# Fitting a minibinder to a site of aromatic rings and charged loops

How can a small helical protein cover exposed tyrosine and tryptophan rings while also satisfying the charges and backbone groups between them? That is the problem at this site on a sulfatase-modifying factor enzyme domain-containing protein from the Parcubacteria group. All structures and outcomes here are computed rather than measured, so read every effect on binding as a prediction.

Target sequence, possibly one domain of the protein: MAKLDVVGCLPSKLLGLQRDMLEKWSGPDGELWVERIALTLQGKNPLEAVVKGPAWADEVVAQARRKLKKFFGRLQVDPVPGVWTPEFLENAAKYNMHPVYFIDLVLAKDWSLKNYTKQESWLYEKIREGKISADAVTLKRRWCLADFSVGVDYTDGSQVFPNDPWAPIIEKLRRDLRVIGKYDNTPCGSRFAITPKEWDDVVLAYMASALRVTRAQTCLERAGEFNFIGNVYDPNRGRFNMWEWFRDPFGGSDRLYGGYRRYGGLAGVGCVSSDDRYDGIAGRPLVSF

Starting binder: MKFSKNPDGYVALKSGHEFFEFHNMFKDRAKRNGIPLTKNELFRMIERMDDRELTRLYKAMRD

In silico complex, binder last:
Amino acid sequence: MAKLDVVGCLPSKLLGLQRDMLEKWSGPDGELWVERIALTLQGKNPLEAVVKGPAWADEVVAQARRKLKKFFGRLQVDPVPGVWTPEFLENAAKYNMHPVYFIDLVLAKDWSLKNYTKQESWLYEKIREGKISADAVTLKRRWCLADFSVGVDYTDGSQVFPNDPWAPIIEKLRRDLRVIGKYDNTPCGSRFAITPKEWDDVVLAYMASALRVTRAQTCLERAGEFNFIGNVYDPNRGRFNMWEWFRDPFGGSDRLYGGYRRYGGLAGVGCVSSDDRYDGIAGRPLVSF
Amino acid sequence: MKFSKNPDGYVALKSGHEFFEFHNMFKDRAKRNGIPLTKNELFRMIERMDDRELTRLYKAMRD
């Protein structure tokens, strides 16, 4: 490839600057600097330059931006995590796990937004009273993988998510390894009748292994995260007569849950003892990056 | 505790908090009366009730 010969085209006092630019192009951020120069030559702000990634990564970012635009207008969305490859995301998709992007946002009592389903006032009152940490409604800017599995209307003895890709792992844990309990008529592969402690201590670890992520990255959704995902990304949240555990403690020994269509849907939040087993309450992993 | 009502005046739990409070009220009443249902059986019963059934149960518990 012929090198740029600019000596005959430029005053000699600019040769140092041109060499500096060529060094930028040859550095680790060279494609970013090419875009910056192109924007500058178009009369645009070079700080708006974004390094182009592979087309699949650009599409992930574009999808999140389109979903967020409905509520928040134009937003900067971070590049996808470096560990995301097509193969990594294909494995996640086997488990109905798909990218979502959270913005920095506190879903406060007085916060509201057109067409956004806000959680019930009881939640914000208990946060003010110190019974629930404000973390429950605090979204932090990051990429996650969220569980887009379609729920089911609860029926005792048949409460299993349709074609649930997690069912084989849960069945192994419950029937074969016996590291989570069974309950009454709940099917062995069901996400229902798993206590929050069993989620935290056992189930999420096995889900993390299947997704090839760390246990530390893998949690139940916070109440605010469930609500945000349901408003922005997954319209099926809160549309079935079933409960979902949230990550968030209430008081000393209770855990938040919600999402039952009849009882508040996407807005609904309540609490029960985290030591008790309930065949009407399921759960979903959320993986943070 | 004041529970939401539908237009016909029946108890109509509108939130997870209301469901939780109703469940606790029923659980406490069942325990007091020696009814041998577990917490989860009581939870499941309430999940299945329509507004009319919830109202009948509520009135029975408030007496």

Each trial makes replacements in the current lead, the best binder so far.

## Trial 1: E41R and I46P

Q: In binder helix 2, E41 grazes target Y183, and I46 brushes target R262 and Y263. What follows from E41R with I46P?

A: The modelled interaction gets weaker, and the start remains the current lead. No reliable pose emerges. Proline may disrupt the helix, but its effect cannot be separated from the charge reversal.

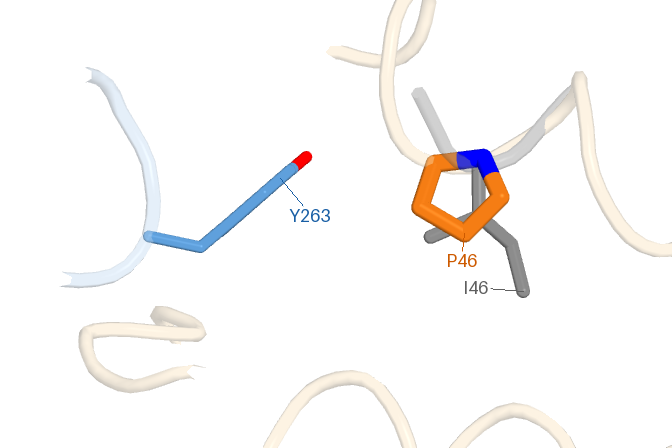
I46P beside target Y263, with the old side chain gray, the new one orange and the target blue. Only one of the repeated predictions is pictured each time, with dashes for its possible hydrogen bonds; the text goes by what most predictions agree on, which may be fewer bonds.

## Trial 2: R44E and M49Q

Q: Binder R44, in helix 2, lies against target Y154 and D156 and forms salt bridges with D156 and D279. The backbone of binder loop residue M49 hydrogen-bonds to target R262. How do R44E and M49Q fare?

A: They weaken the modelled interaction and are dropped. The binder's placement is uncertain, though glutamate would plausibly be repelled by the two aspartates.

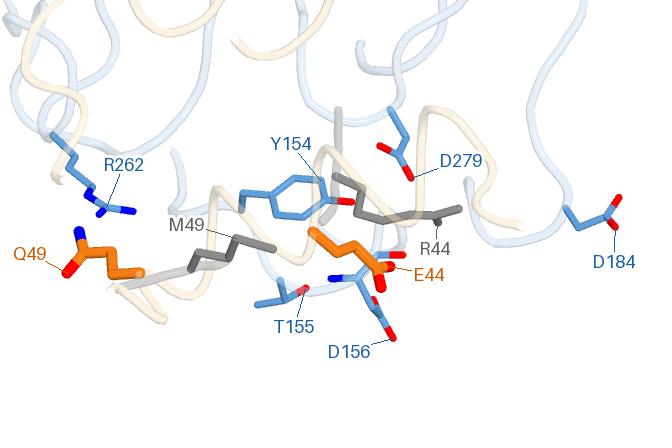
R44E and M49Q with target Y154, D156, R262 and D279.

## Trial 3: Y10E and F20S

Q: Binder loop residue Y10 has no lasting target contact, while F20 in helix 1 rests on target C271 and V272. What do Y10E and F20S do?

A: The modelled interaction becomes much stronger, and both enter the current lead. Binder S20 sits against target G270, E10 has no steady partner, and binder R44 stops packing against target D156. A small side chain may fit this target strand better, although neither replacement is tested alone.

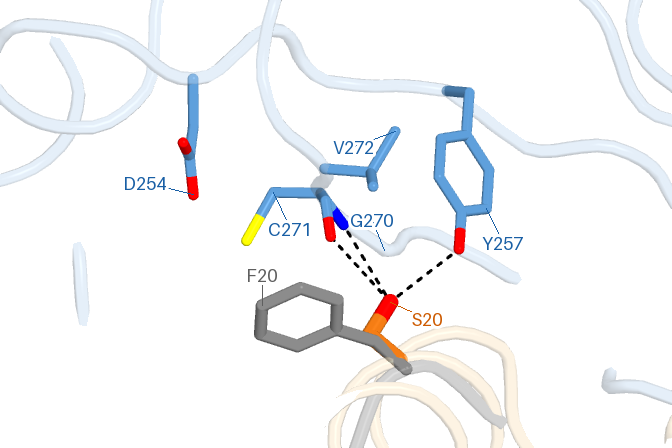
F20S with target Y257, G270, C271 and V272.

## Trial 4: G16R and R48N

Q: Binder G16, in helix 1, hydrogen-bonds through its backbone to target E120 and the Y263 backbone. Binder R48, in helix 2, skims target Y154, T155 and D156. What happens with G16R and R48N?

A: A far weaker modelled interaction leaves the current lead unchanged. There is no dependable pose, but arginine may lack room where glycine lets the backbones meet.

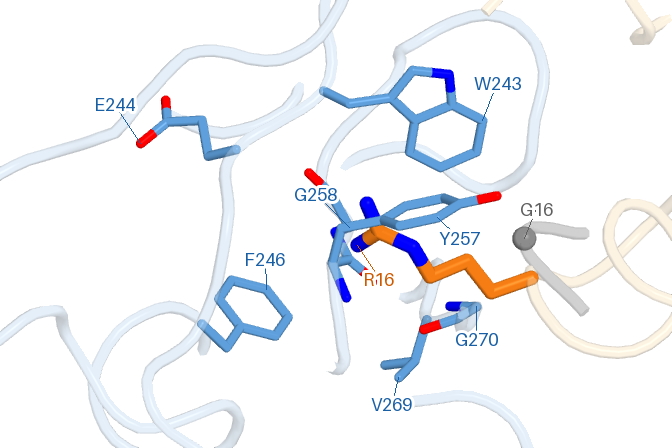
G16R laid onto the earlier design's pose, near target W243, Y257, V269 and G270.

## Trial 5: N24K

Q: Binder N24, in helix 1, makes no steady target contact. What is the effect of N24K?

A: The modelled interaction weakens sharply, so asparagine stays. The variant cannot be placed with confidence, and the contacts do not explain the loss.

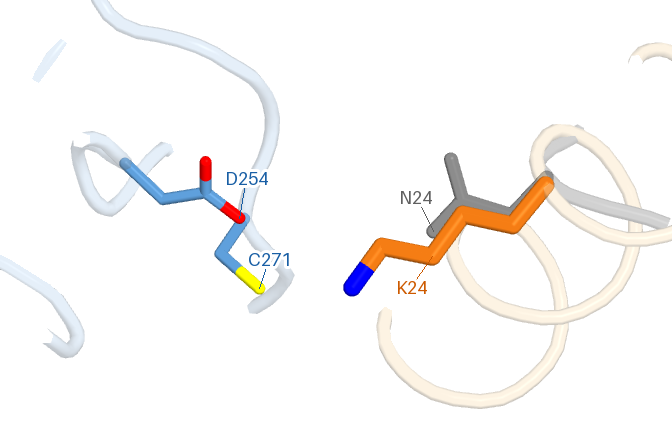
N24K laid onto the earlier design's pose, with target D254 and C271.

## Trial 6: F19Y and I46V

Q: Binder F19, in helix 1, nestles against target W243 and Y263, while binder I46 only brushes that tyrosine. How do F19Y and I46V compare?

A: The modelled interaction is weaker, and neither is kept. Binder Y19 retains both aromatic partners, V46 grazes target R262 and Y263, and binder F43 gains contact with target G280. These contacts offer no clear cause, though burying the added hydroxyl could carry a cost.

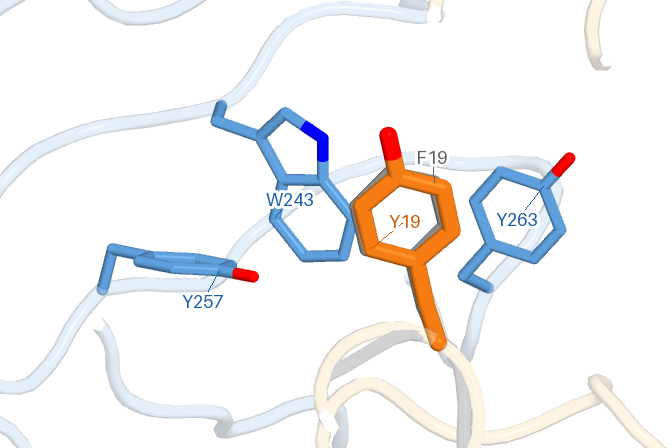
F19Y with target W243, Y257 and Y263.

## Trial 7: F19P

Q: With binder F19 still against target W243 and Y263, what does F19P do?

A: It makes the modelled interaction much weaker and is set aside. No trustworthy pose results. Proline removes both the aromatic ring and the backbone NH, probably costing packing and distorting helix 1.

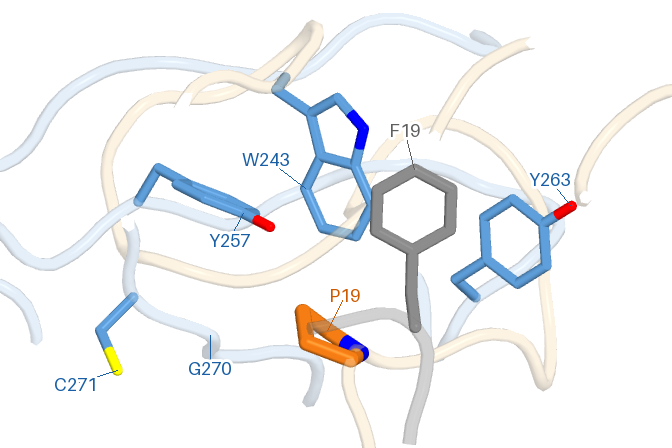
F19P laid onto the earlier design's pose, near target W243, Y257 and Y263.

## Trial 8: N40W and E47V

Q: In binder helix 2, N40 contacts target Y183 and Y278 and hydrogen-bonds to the side chain and backbone of D279. Binder E47 lies against target Y154 and Y260 and hydrogen-bonds to W243. What comes of N40W with E47V?

A: The current lead holds, as the modelled interaction gets far weaker. Both new residues keep their tyrosine contacts, W40 also touches target D279, and binder R44 gains a hydrogen bond to the target D156 backbone. However, both replaced positions lose their hydrogen bonds, which suggests that nonpolar contact cannot make up for them.

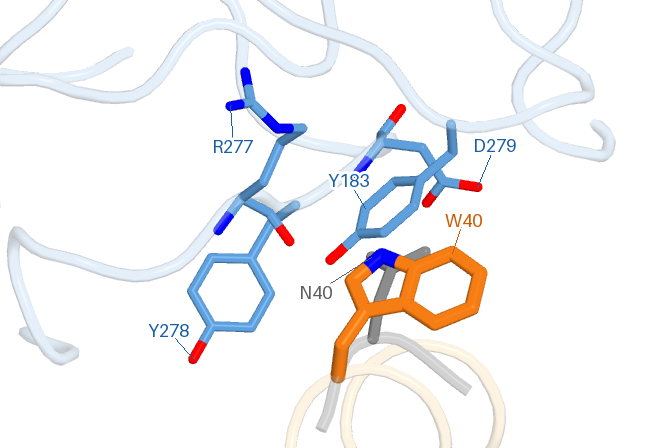
N40W with target Y183, R277, Y278 and D279.

## Trial 9: L13V and N40W

Q: Binder loop residue L13 leans on target Y263, and binder N40 engages target Y183, Y278 and D279. What if L13V accompanies N40W?

A: Much weaker is again the verdict on the modelled interaction, and both are dropped. The pose is unresolved. Two losses sharing N40W cast suspicion on tryptophan without isolating it.

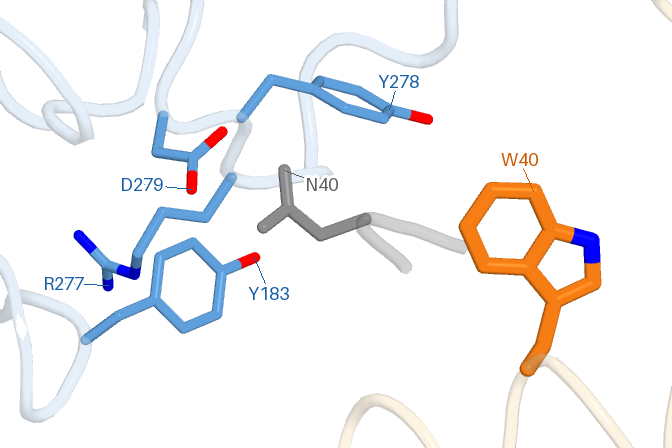
N40W laid onto the earlier design's pose, near target Y183, Y278 and D279.

## Trial 10: F19K

Q: F19K puts lysine where the binder's phenylalanine meets target W243 and Y263. What is the result?

A: The modelled interaction weakens greatly, so F19 stays. No reliable arrangement is found. A flexible, charged chain is probably a poor substitute for a nonpolar ring here.

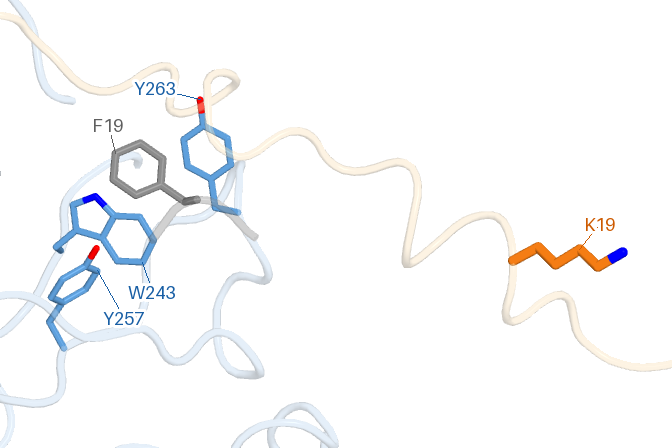
F19K laid onto the earlier design's pose, with target W243, Y257 and Y263.

## Trial 11: K39N and L54Y

Q: Binder K39, in helix 2, lies against target D276 in a salt bridge, and binder L54, in helix 3, touches target Y263. How do K39N and L54Y fare?

A: They strengthen the modelled interaction and join the current lead. Binder N39 hydrogen-bonds to target D276 and contacts Y278, while binder Y54 retains the contact with target Y263. Binder K14 takes over from L13 against that ring, nearing the like charge of target R262, and binder F43 reaches target Y257. Added packing may outweigh the lost salt bridge, but the credit belongs to the pair.

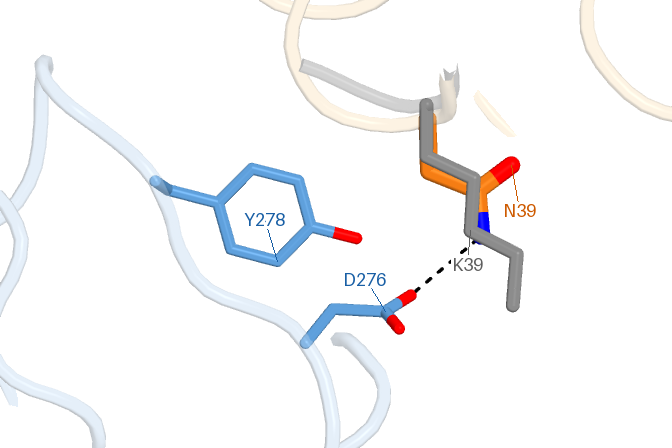
K39N with target D276 and Y278.

## Trial 12: S20Y and R44I

Q: Binder S20 now hydrogen-bonds to target Y257 and the C271 backbone, and binder R44 to target Y154 and the D156 backbone. What follows from S20Y with R44I?

A: The modelled interaction becomes far weaker, and neither is carried forward. Binder Y20 contacts target W243, Y257, V272, Y278 and I281, while binder I44 touches target Y154 and D156 without hydrogen bonds. Binder H17 loses contacts with target E120, as does binder H23 with target Y278. The bulky ring may shift helix 1, and the lost polar bonds may also matter.

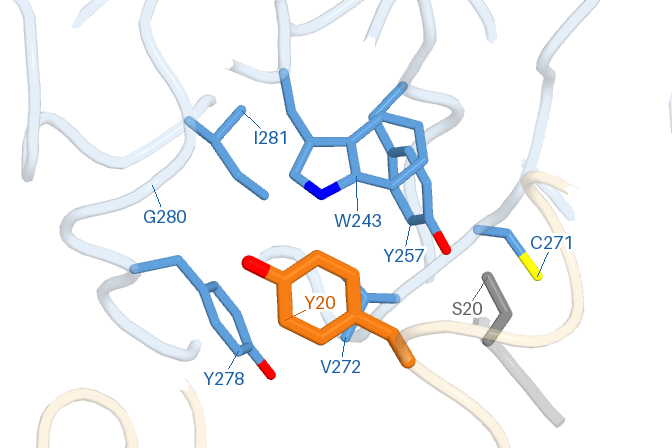
S20Y with target W243, Y257, V272, Y278 and I281.

## Trial 13: N24K

Q: Binder N24 still lacks a steady target partner. What does N24K do alongside N39 and Y54?

A: This time the modelled interaction gets stronger, and the current lead takes on K24. The lysine itself makes no lasting contact. Binder Y54 gains packing and a hydrogen bond with target R262, while binder E47 loses its backbone bond to that arginine. Binder L13 returns to target Y263 as binder K14 leaves both target residues. Reduced repulsion might help, but the contacts do not explain why the same replacement has opposite effects in the two backgrounds.

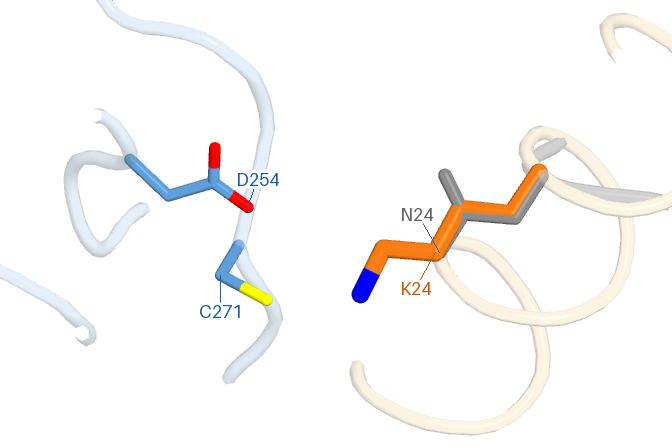
N24K with target D254 and C271.

## Trial 14: G16I and R48E

Q: Binder G16 keeps its backbone bonds to target E120 and Y263, and binder R48 now hydrogen-bonds to the target T155 backbone. What happens with G16I and R48E?

A: Both are discarded after a steep weakening of the modelled interaction. No convincing pose remains. Isoleucine may crowd the backbone contact, and glutamate cannot donate a hydrogen bond as arginine does.

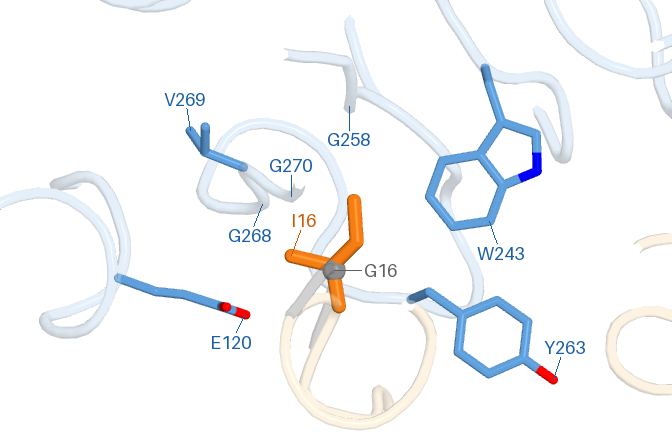
G16I with target E120, W243, Y263 and V269.

## What this target wants from a binder

The best design overall comes from trial 13. It carries Y10E, F20S, N24K, K39N and L54Y, and its modelled interaction is much stronger than the starting binder's.

Final binder: MKFSKNPDGEVALKSGHEFSEFHKMFKDRAKRNGIPLTNNELFRMIERMDDREYTRLYKAMRD

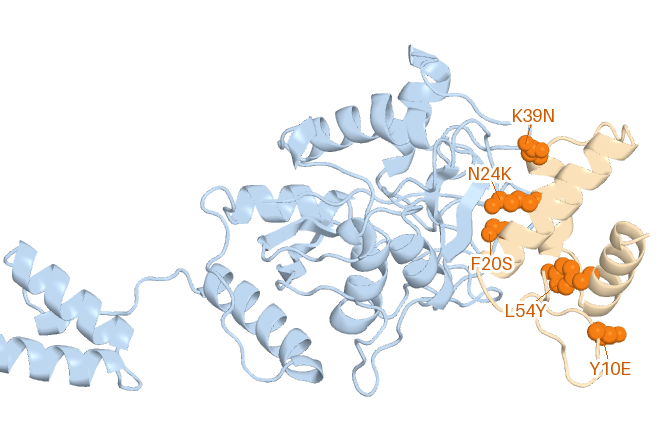
The whole final complex, with the target pale blue, the binder pale orange and side chains that differ from the start as orange spheres.

In binder helix 1, the predictions favor a close approach: glycine at 16, the H17 backbone paired with target V269, and a small residue such as serine at 20. Phenylalanines at binder positions 19 and 43 cover the aromatic patch around target W243.

Around that patch, they favor polar side chains that also pack. Binder N39 and N40 bond to target D276 and D279, respectively, binder E47 to target W243, and binder Y54 to target R262 and Y263. Salt bridges join binder R44 to target D279 and binder D51 to target R262. Lysine at binder position 24 is favored only in the background containing N39 and Y54.

The predictions argue directly against proline or lysine at binder position 19. Paired replacements, which are less conclusive, argue against bulk at 16, 20 and 40, an acid at 44, proline in helix 2, and trading hydrogen bonds for nonpolar contact alone.